Side-chain swaps in a minibinder against a bacterial universal stress protein

The starting design is a 64-residue minibinder that lays a helix, a strand and nearby loops against its target, a bacterial universal stress protein.

Target sequence: MSDIKKILVPVDFSANSDKLIDYAASYAAKFSASLSLLNVIEKPMAYDGFGSAKFEEEMKAVMEGKMGTFMDEYQDKCDIREAKVVIGDTVDTILESAKDYDMIIIGTHGYRGLEKILMGSVAERVVKNSPCPVLVYNPYK

Starting binder sequence: DKKKEKLLEFYDVVAIAIRGDTIYLERRKSDDKEMEEVVKIVERHVREFAKRNGLKVVIKELED

Here is the predicted structure of the unmutated complex.
């Protein structure tokens, strides 16, 4: 097993983000590894005029503030070396970032029905295409 | 003709879907100041977008 020193943790600041970070911090401690947080603001691709530059600027400012608040809560609990807010396609941004990391820990939104543990298309696509190991965390189990 | 094209979620507080001539917006109240601001931003831009494009807006407030 190669050394795991840098762990990428995509966060969406949903109700489950605290559980995901607690889980990731536990794993990081076992490897003496650092965490890097990534929030992706999904760019609406549907049709023209929604998701303008103004929308993106407003969302990014709010979410950078949210990331800062989140970091204040966790900076003393684990080694977080980096926290970024990026606008883009969620899967593509995660996969591009993953090239610089030894592992991804990524949550699902759990079920959305009674179905498979890998229900989110994001987690499924990341697992399938990641250049590094992916640990999928389900906060409902 | 699809049922609901593109379900976009901005965190767990607001989701948008577009179907035909209608934009559907589901929203949830949050005690988190930043997440309430997200909802406000999204709703404002959805309404502006709908107005420019002659679309209907349907808003549903979700309960916990």
């Amino acid at each position: 097993m190669s050394d795991i020193k840098k762990i990428l943790v995509p966060v969406d600041f949903s109700a489950n983000s605290d559980k995901l970070i607690d889980y990731a911090a536990s794993y990081a401690a076992k490897f003496s590894a650092s965490l890097s947080l990534l929030n992706v603001i999904e760019k609406p691709m549907a049709y023209d005029g929604f998701g303008s530059a103004k929308f993106e600027e407003e969302m990014k400012a709010v979410m950078e503030g949210k990331m800062g608040t989140f970091m204040d809560e966790y900076q003393d609990k684990c080694d977080i070396r980096e926290a970024k807010v990026v606008i883009g396609d969620t899967v593509d941004t995660i996969l591009e970032s993953a090239k610089d990391y030894d592992m991804i820990i990524i949550g699902t939104h759990g079920y959305r029905g009674l179905e498979k543990i890998l229900m989110g298309s994001v987690a499924e696509r990341v697992v399938k295409n990641s250049p590094c190991p992916v640990l999928v965390y389900n906060p409902y189990k | 003709d699809k049922k609901k094209e593109k379900l976009l979620e901005f965190y767990d507080v607001v989701a948008i879907a577009i179907r035909g001539d209608t934009i559907y917006l589901e929203r949830r109240k949050s005690d988190d100041k930043e997440m309430e601001e997200v909802v406000k931003i999204v709703e404002r831009h959805v309404r502006e977008f709908a107005k420019r494009n002659g679309l209907k807006v349907v808003i549903k407030e979700l309960e916990d």

All structures here are computed, and the effect of each swap is inferred from the predicted interface rather than measured.

The binder's helix runs along the target's Phe55, Met59, Val62 and Met63, and its Phe49 rests on the target loop around Phe50. Binder Asp32 and Arg44 form salt bridges with target Lys66 and Glu58, respectively. On the binder's first strand, Leu8 touches target Pro44 and Phe10 meets target Phe55 and Met59, while neighbouring Tyr11 hydrogen-bonds to target Asn39. This is the first working design.

Step 1. Binding with E9N, Y11F, E34R and V42Y is predicted to worsen sharply, and no reliable pose emerges. Binder Tyr11 loses the hydroxyl suited to bonding with target Asn39, and a large ring replaces the valine against target Phe55. Either could hurt, but the four swaps cannot be separated.

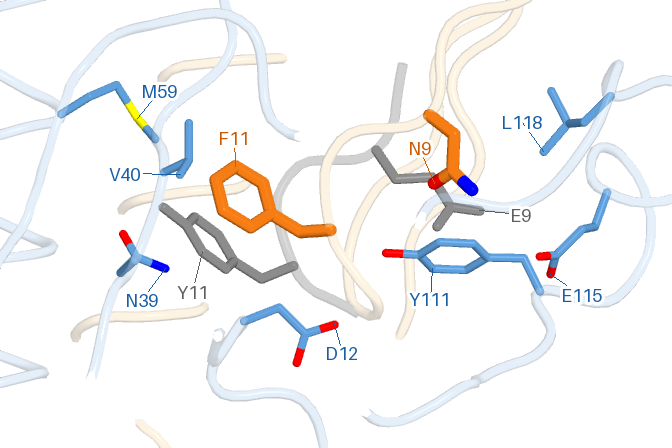
Y11F and E9N near target Asn39, Met59 and Tyr111, with old side chains gray, new ones orange and target residues blue. Throughout, dashed lines are the polar contacts of just the one model drawn; the text counts only contacts that most of the models share.

Step 2. E5L, L8M, E9L and D32F leave the binder's predicted hold much looser than the working design's, with no dependable placement. Three acidic side chains become hydrophobic. Two had little target contact, but binder Asp32 paired with target Lys66, a salt bridge that phenylalanine cannot make.

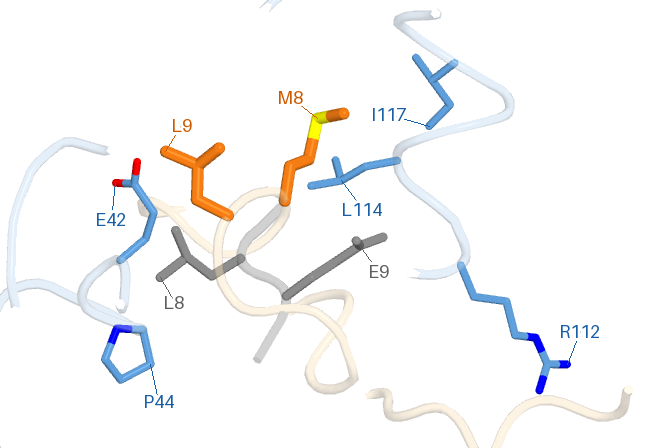
L8M and E9L near target Glu42, Pro44 and Arg112.

Step 3. With E9D, F10V, E37R and R44M, modelled engagement with the target likely fades a great deal, and the pose becomes uncertain. Valine is probably too short to cover target Phe55 and Met59 as the ring did, and methionine lacks the charge to pair with target Glu58.

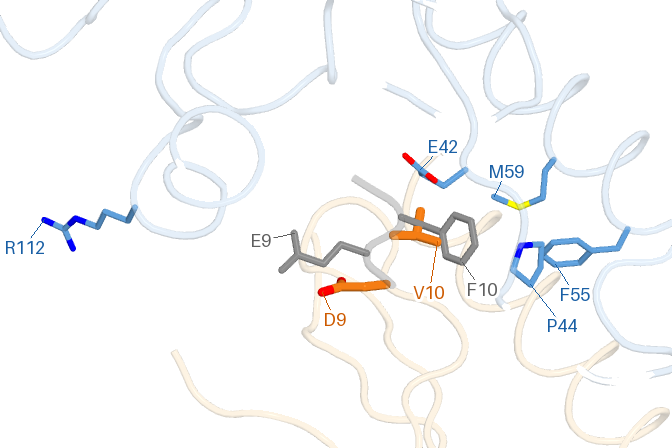
F10V and E9D near target Pro44, Phe55, Met59 and Arg112.

Step 4. With F10L, I16L, I41K and R44H in place, the binder is expected to bind far worse, again without a trustworthy pose. Binder Ile41 lay against target Phe55, Glu58 and Met59, so lysine may push a charge into a largely oily patch. The ring at binder position 10 and the arginine facing target Glu58 also go.

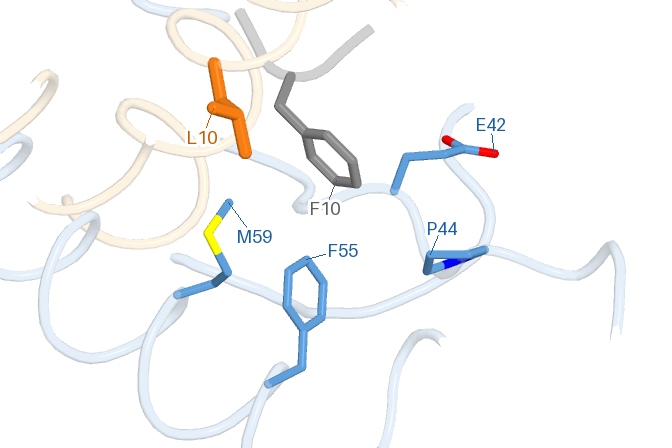
F10L laid onto the earlier design's pose, near target Pro44, Phe55 and Met59.

Step 5. Relative to the working design, Y11V makes a poorer predicted binder. The tyrosine hydrogen-bonded to target Asn39 and packed against target Met63, whereas valine touches target Asp12 and Ser14 instead. Binder Leu8 also moves from target Pro44 to Phe55. This lone swap suggests that tyrosine's reach, its hydroxyl or both matter here.

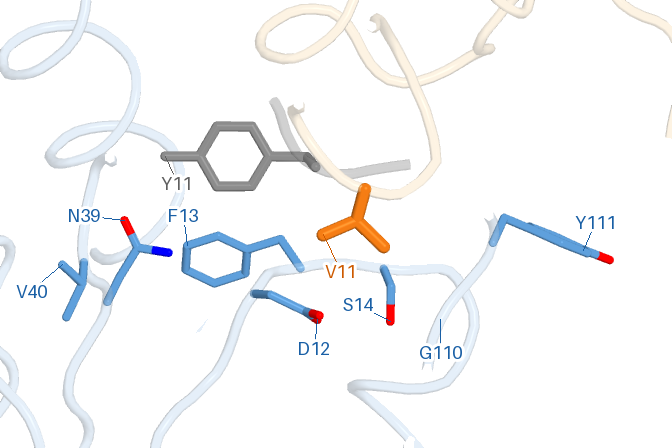
Y11V near target Asp12, Ser14 and Asn39.

Step 6. L8Y makes the computed interaction neither clearly stronger nor weaker. The tyrosine keeps leucine's contact with target Pro44 and adds a hydrogen bond to the backbone of target Met45. Binder Phe10 gains target Pro44, while binder His45 loses target Phe50, so the changes may cancel. The starting sequence remains the working design.

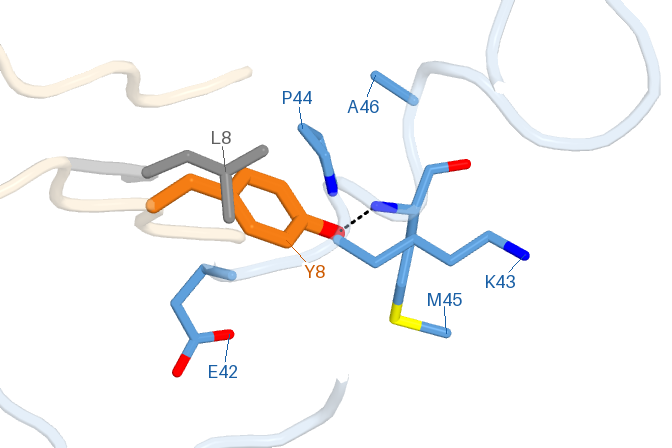
L8Y near target Lys43, Pro44 and Met45.

Step 7. Binding with F10Y is predicted to improve. The ring still covers target Phe55 and Met59, and it now also lies against target Ile41 and Glu42, hydrogen-bonding to the backbone of Glu42. Tyrosine seems to suit a site where a hydrophobic floor ends at an available backbone group. F10Y joins the working design.

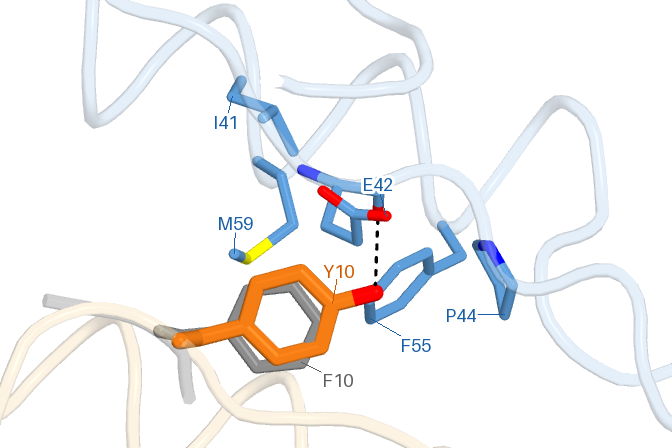
F10Y among target Ile41, Glu42, Phe55 and Met59.

Step 8. K6L, Y10L, Y11K and V38A leave the modelled hold far looser than the working design's, and the binder finds no convincing position. Both tyrosines go, along with their hydrogen bonds to target Glu42 and Asn39. That is a plausible cause, though the other two swaps may contribute.

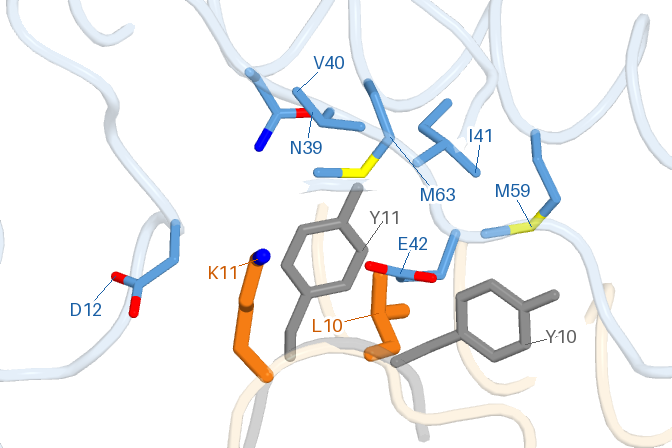
Y11K and Y10L near target Asn39, Glu42, Met59 and Met63.

Step 9. With E5R, L8Y, E9R and E34Y, predicted engagement likely intensifies. Binder Tyr34 keeps the glutamate's contacts with target Val62 and Lys66 and extends over Gly65 and Thr69, plausibly because a flat ring can lie close to a helix at a glycine. Binder Tyr8 bonds to the backbone of target Met45, while neither arginine makes steady contact. L8Y alone changed little earlier, so the gain probably involves its companions. All four are carried forward.

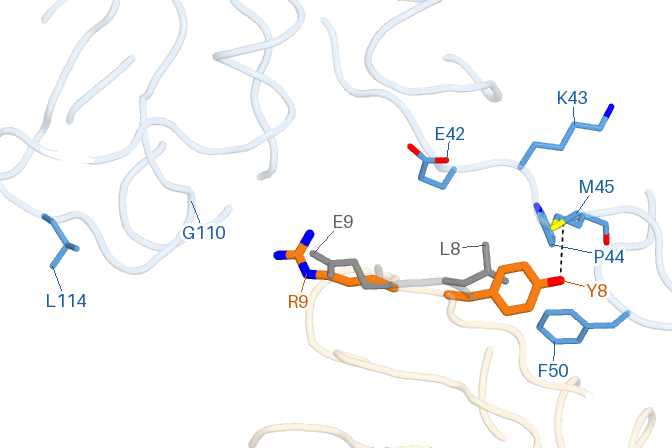
L8Y and E9R near target Pro44, Met45 and Leu114.

Step 10. With K6L, Y34W, E37D and N53A in place, the binder is expected to bind much worse, and its pose shifts. The tryptophan meets target Phe13, Met63 and Lys66, abandoning Val62, Gly65 and Thr69. Binder Tyr8 and Tyr10 both lose their bonds to the target backbone, and position 6 loses target Tyr47. The bulkier ring may be what moves the binder, but it is not tested alone.

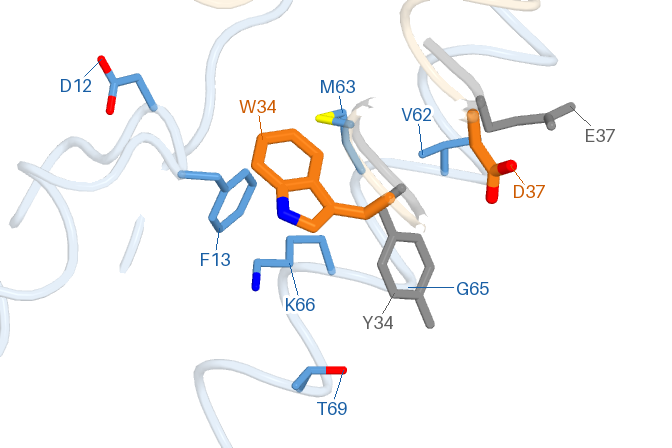
Y34W and E37D near target Phe13, Val62, Met63 and Lys66.

Step 11. Relative to the working design, K4L, Y10L, I16L and Y34E make a far poorer predicted binder. Binder Leu10 retains only target Met59 and loses the backbone bond, while Glu34 gives up target Gly65 and Thr69. Binder Leu16 settles against target Phe50, and Tyr8 switches its backbone partner from target Met45 to Glu42, but these apparently do not offset the two missing rings.

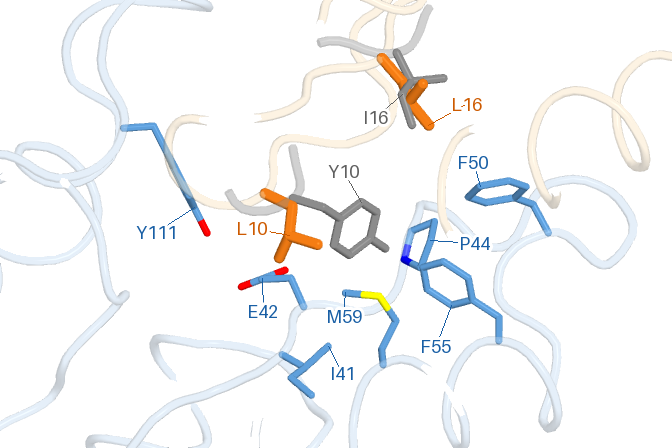
Y10L and I16L near target Glu42, Phe50, Phe55 and Met59.

Step 12. Y11I makes the computed interaction much weaker. Isoleucine keeps target Met63 and adds Phe13, but cannot hydrogen-bond to Asn39. Binder Asp12 gains contacts with target Ser14 and Ala15, while binder Tyr8 stops packing against target Met45. As with valine, hydrophobic contact appears to be no substitute for tyrosine here.

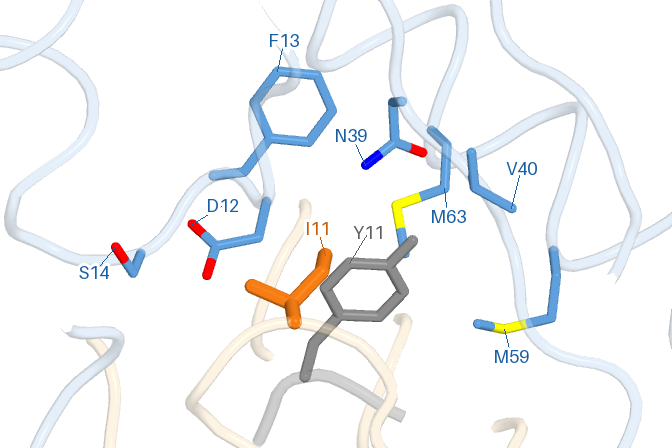
Y11I near target Phe13, Asn39 and Met63.

Step 13. Binding with D32N, V38E, V42I and F49W is predicted to worsen greatly, leaving no credible pose. Asparagine removes the charge paired with target Lys66, and glutamate brings one to the spot facing target Met59. The other swaps add bulk against target Phe55 and the Tyr47 to Phe50 loop. Any of these could be responsible.

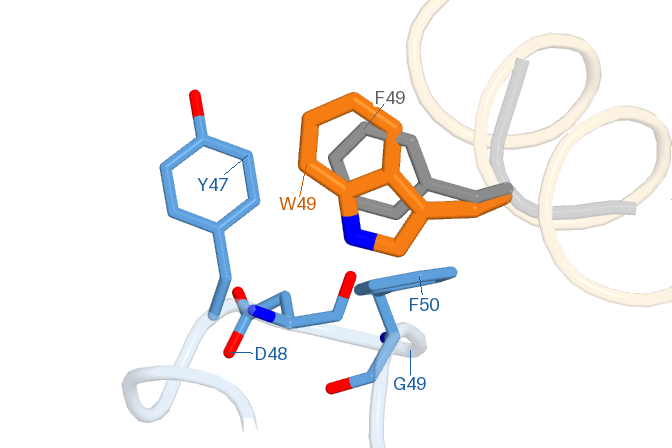
F49W laid onto the earlier design's pose, beside target Tyr47, Asp48, Gly49 and Phe50.

Step 14. I16V, E37L, V38A and N53E leave the predicted hold tighter than the working design's. Binder Leu37 offers target Val62 a hydrophobic partner in place of an acid, Ala38 keeps target Met59, and Val16 rests on target Phe50, which isoleucine only grazed. Binder Glu53 makes no steady contact, while Tyr8 gains a hydrogen bond to target Asp48. Smaller side chains may let the surfaces settle closer, though no swap is isolated. All four enter the working design.

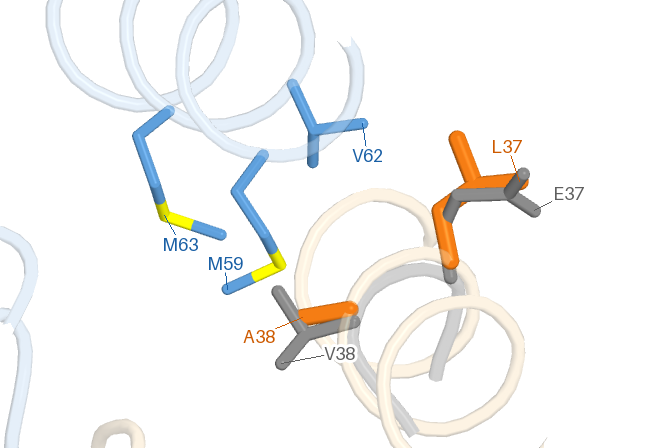
V38A and E37L near target Met59, Val62 and Met63.

Step 15. With V16I, E26Q, Y34H and H45M, modelled engagement likely fades steeply. Binder Met45 stays on target Phe50 and Phe55 but loses histidine's contact with Lys54 and its hydrogen bond to Glu58. The smaller ring of binder His34 misses target Thr69, and binder Tyr8 loses its bond to target Met45 and its packing on Asp48 and Phe50. The cost may be spread across these sites.

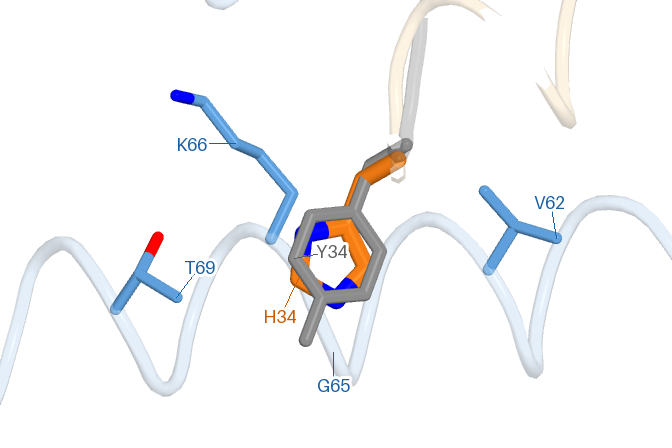
Y34H near target Val62, Gly65, Lys66 and Thr69.

Step 16. With Y11I in place on the current working design, the binder is expected to bind far worse. Tyrosine touched target Asp12, Phe13, Asn39 and Met63, whereas isoleucine keeps only Met63. Binder Tyr8 also lets go of target Asp48 and Phe50, suggesting that position 11 helps seat the adjoining strand.

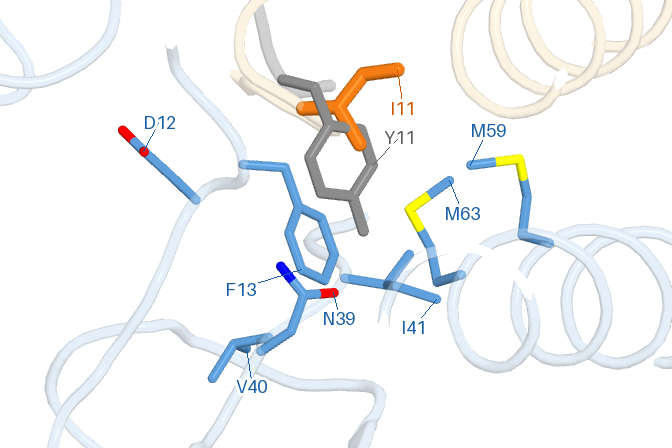
Y11I near target Asp12, Phe13, Asn39 and Met63.

The best design overall comes from step 14 and carries E5R, L8Y, E9R, F10Y, I16V, E34Y, E37L, V38A and N53E. Its interface is confidently modelled, and it is predicted to bind far better than the start.

Final binder sequence: DKKKRKLYRYYDVVAVAIRGDTIYLERRKSDDKYMELAVKIVERHVREFAKREGLKVVIKELED

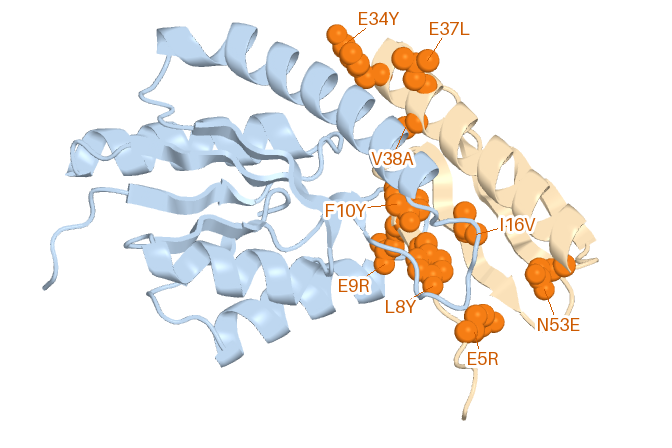
The final complex, with the target pale blue, the binder pale orange and side chains that differ from the start as orange spheres.

Against this target, the predictions most clearly favor tyrosines at binder positions 10 and 11, each combining ring packing with a hydrogen bond. Tyr10 covers target Phe55 and Met59 and reaches the Glu42 backbone, while Tyr11 spans target Met63 and Asn39. Tyrosine at binder position 8 fits beside target Pro44, but brings no clear gain alone.

Support for the rest comes from grouped swaps and is less certain. The predictions favor binder Tyr34 over target Gly65 and Thr69, with compact hydrophobic side chains at binder positions 16, 37, 38, 41 and 42 facing target Phe50, Phe55, Met59 and Val62. They also favor keeping binder Phe49 on the target loop, Asp32 opposite target Lys66, and Arg44 and His45 opposite target Glu58. The changes to avoid are aliphatic replacements at binder positions 10 and 11 and, more tentatively, charges at 38 or 41 and extra bulk at 42, 49 or in place of Tyr34.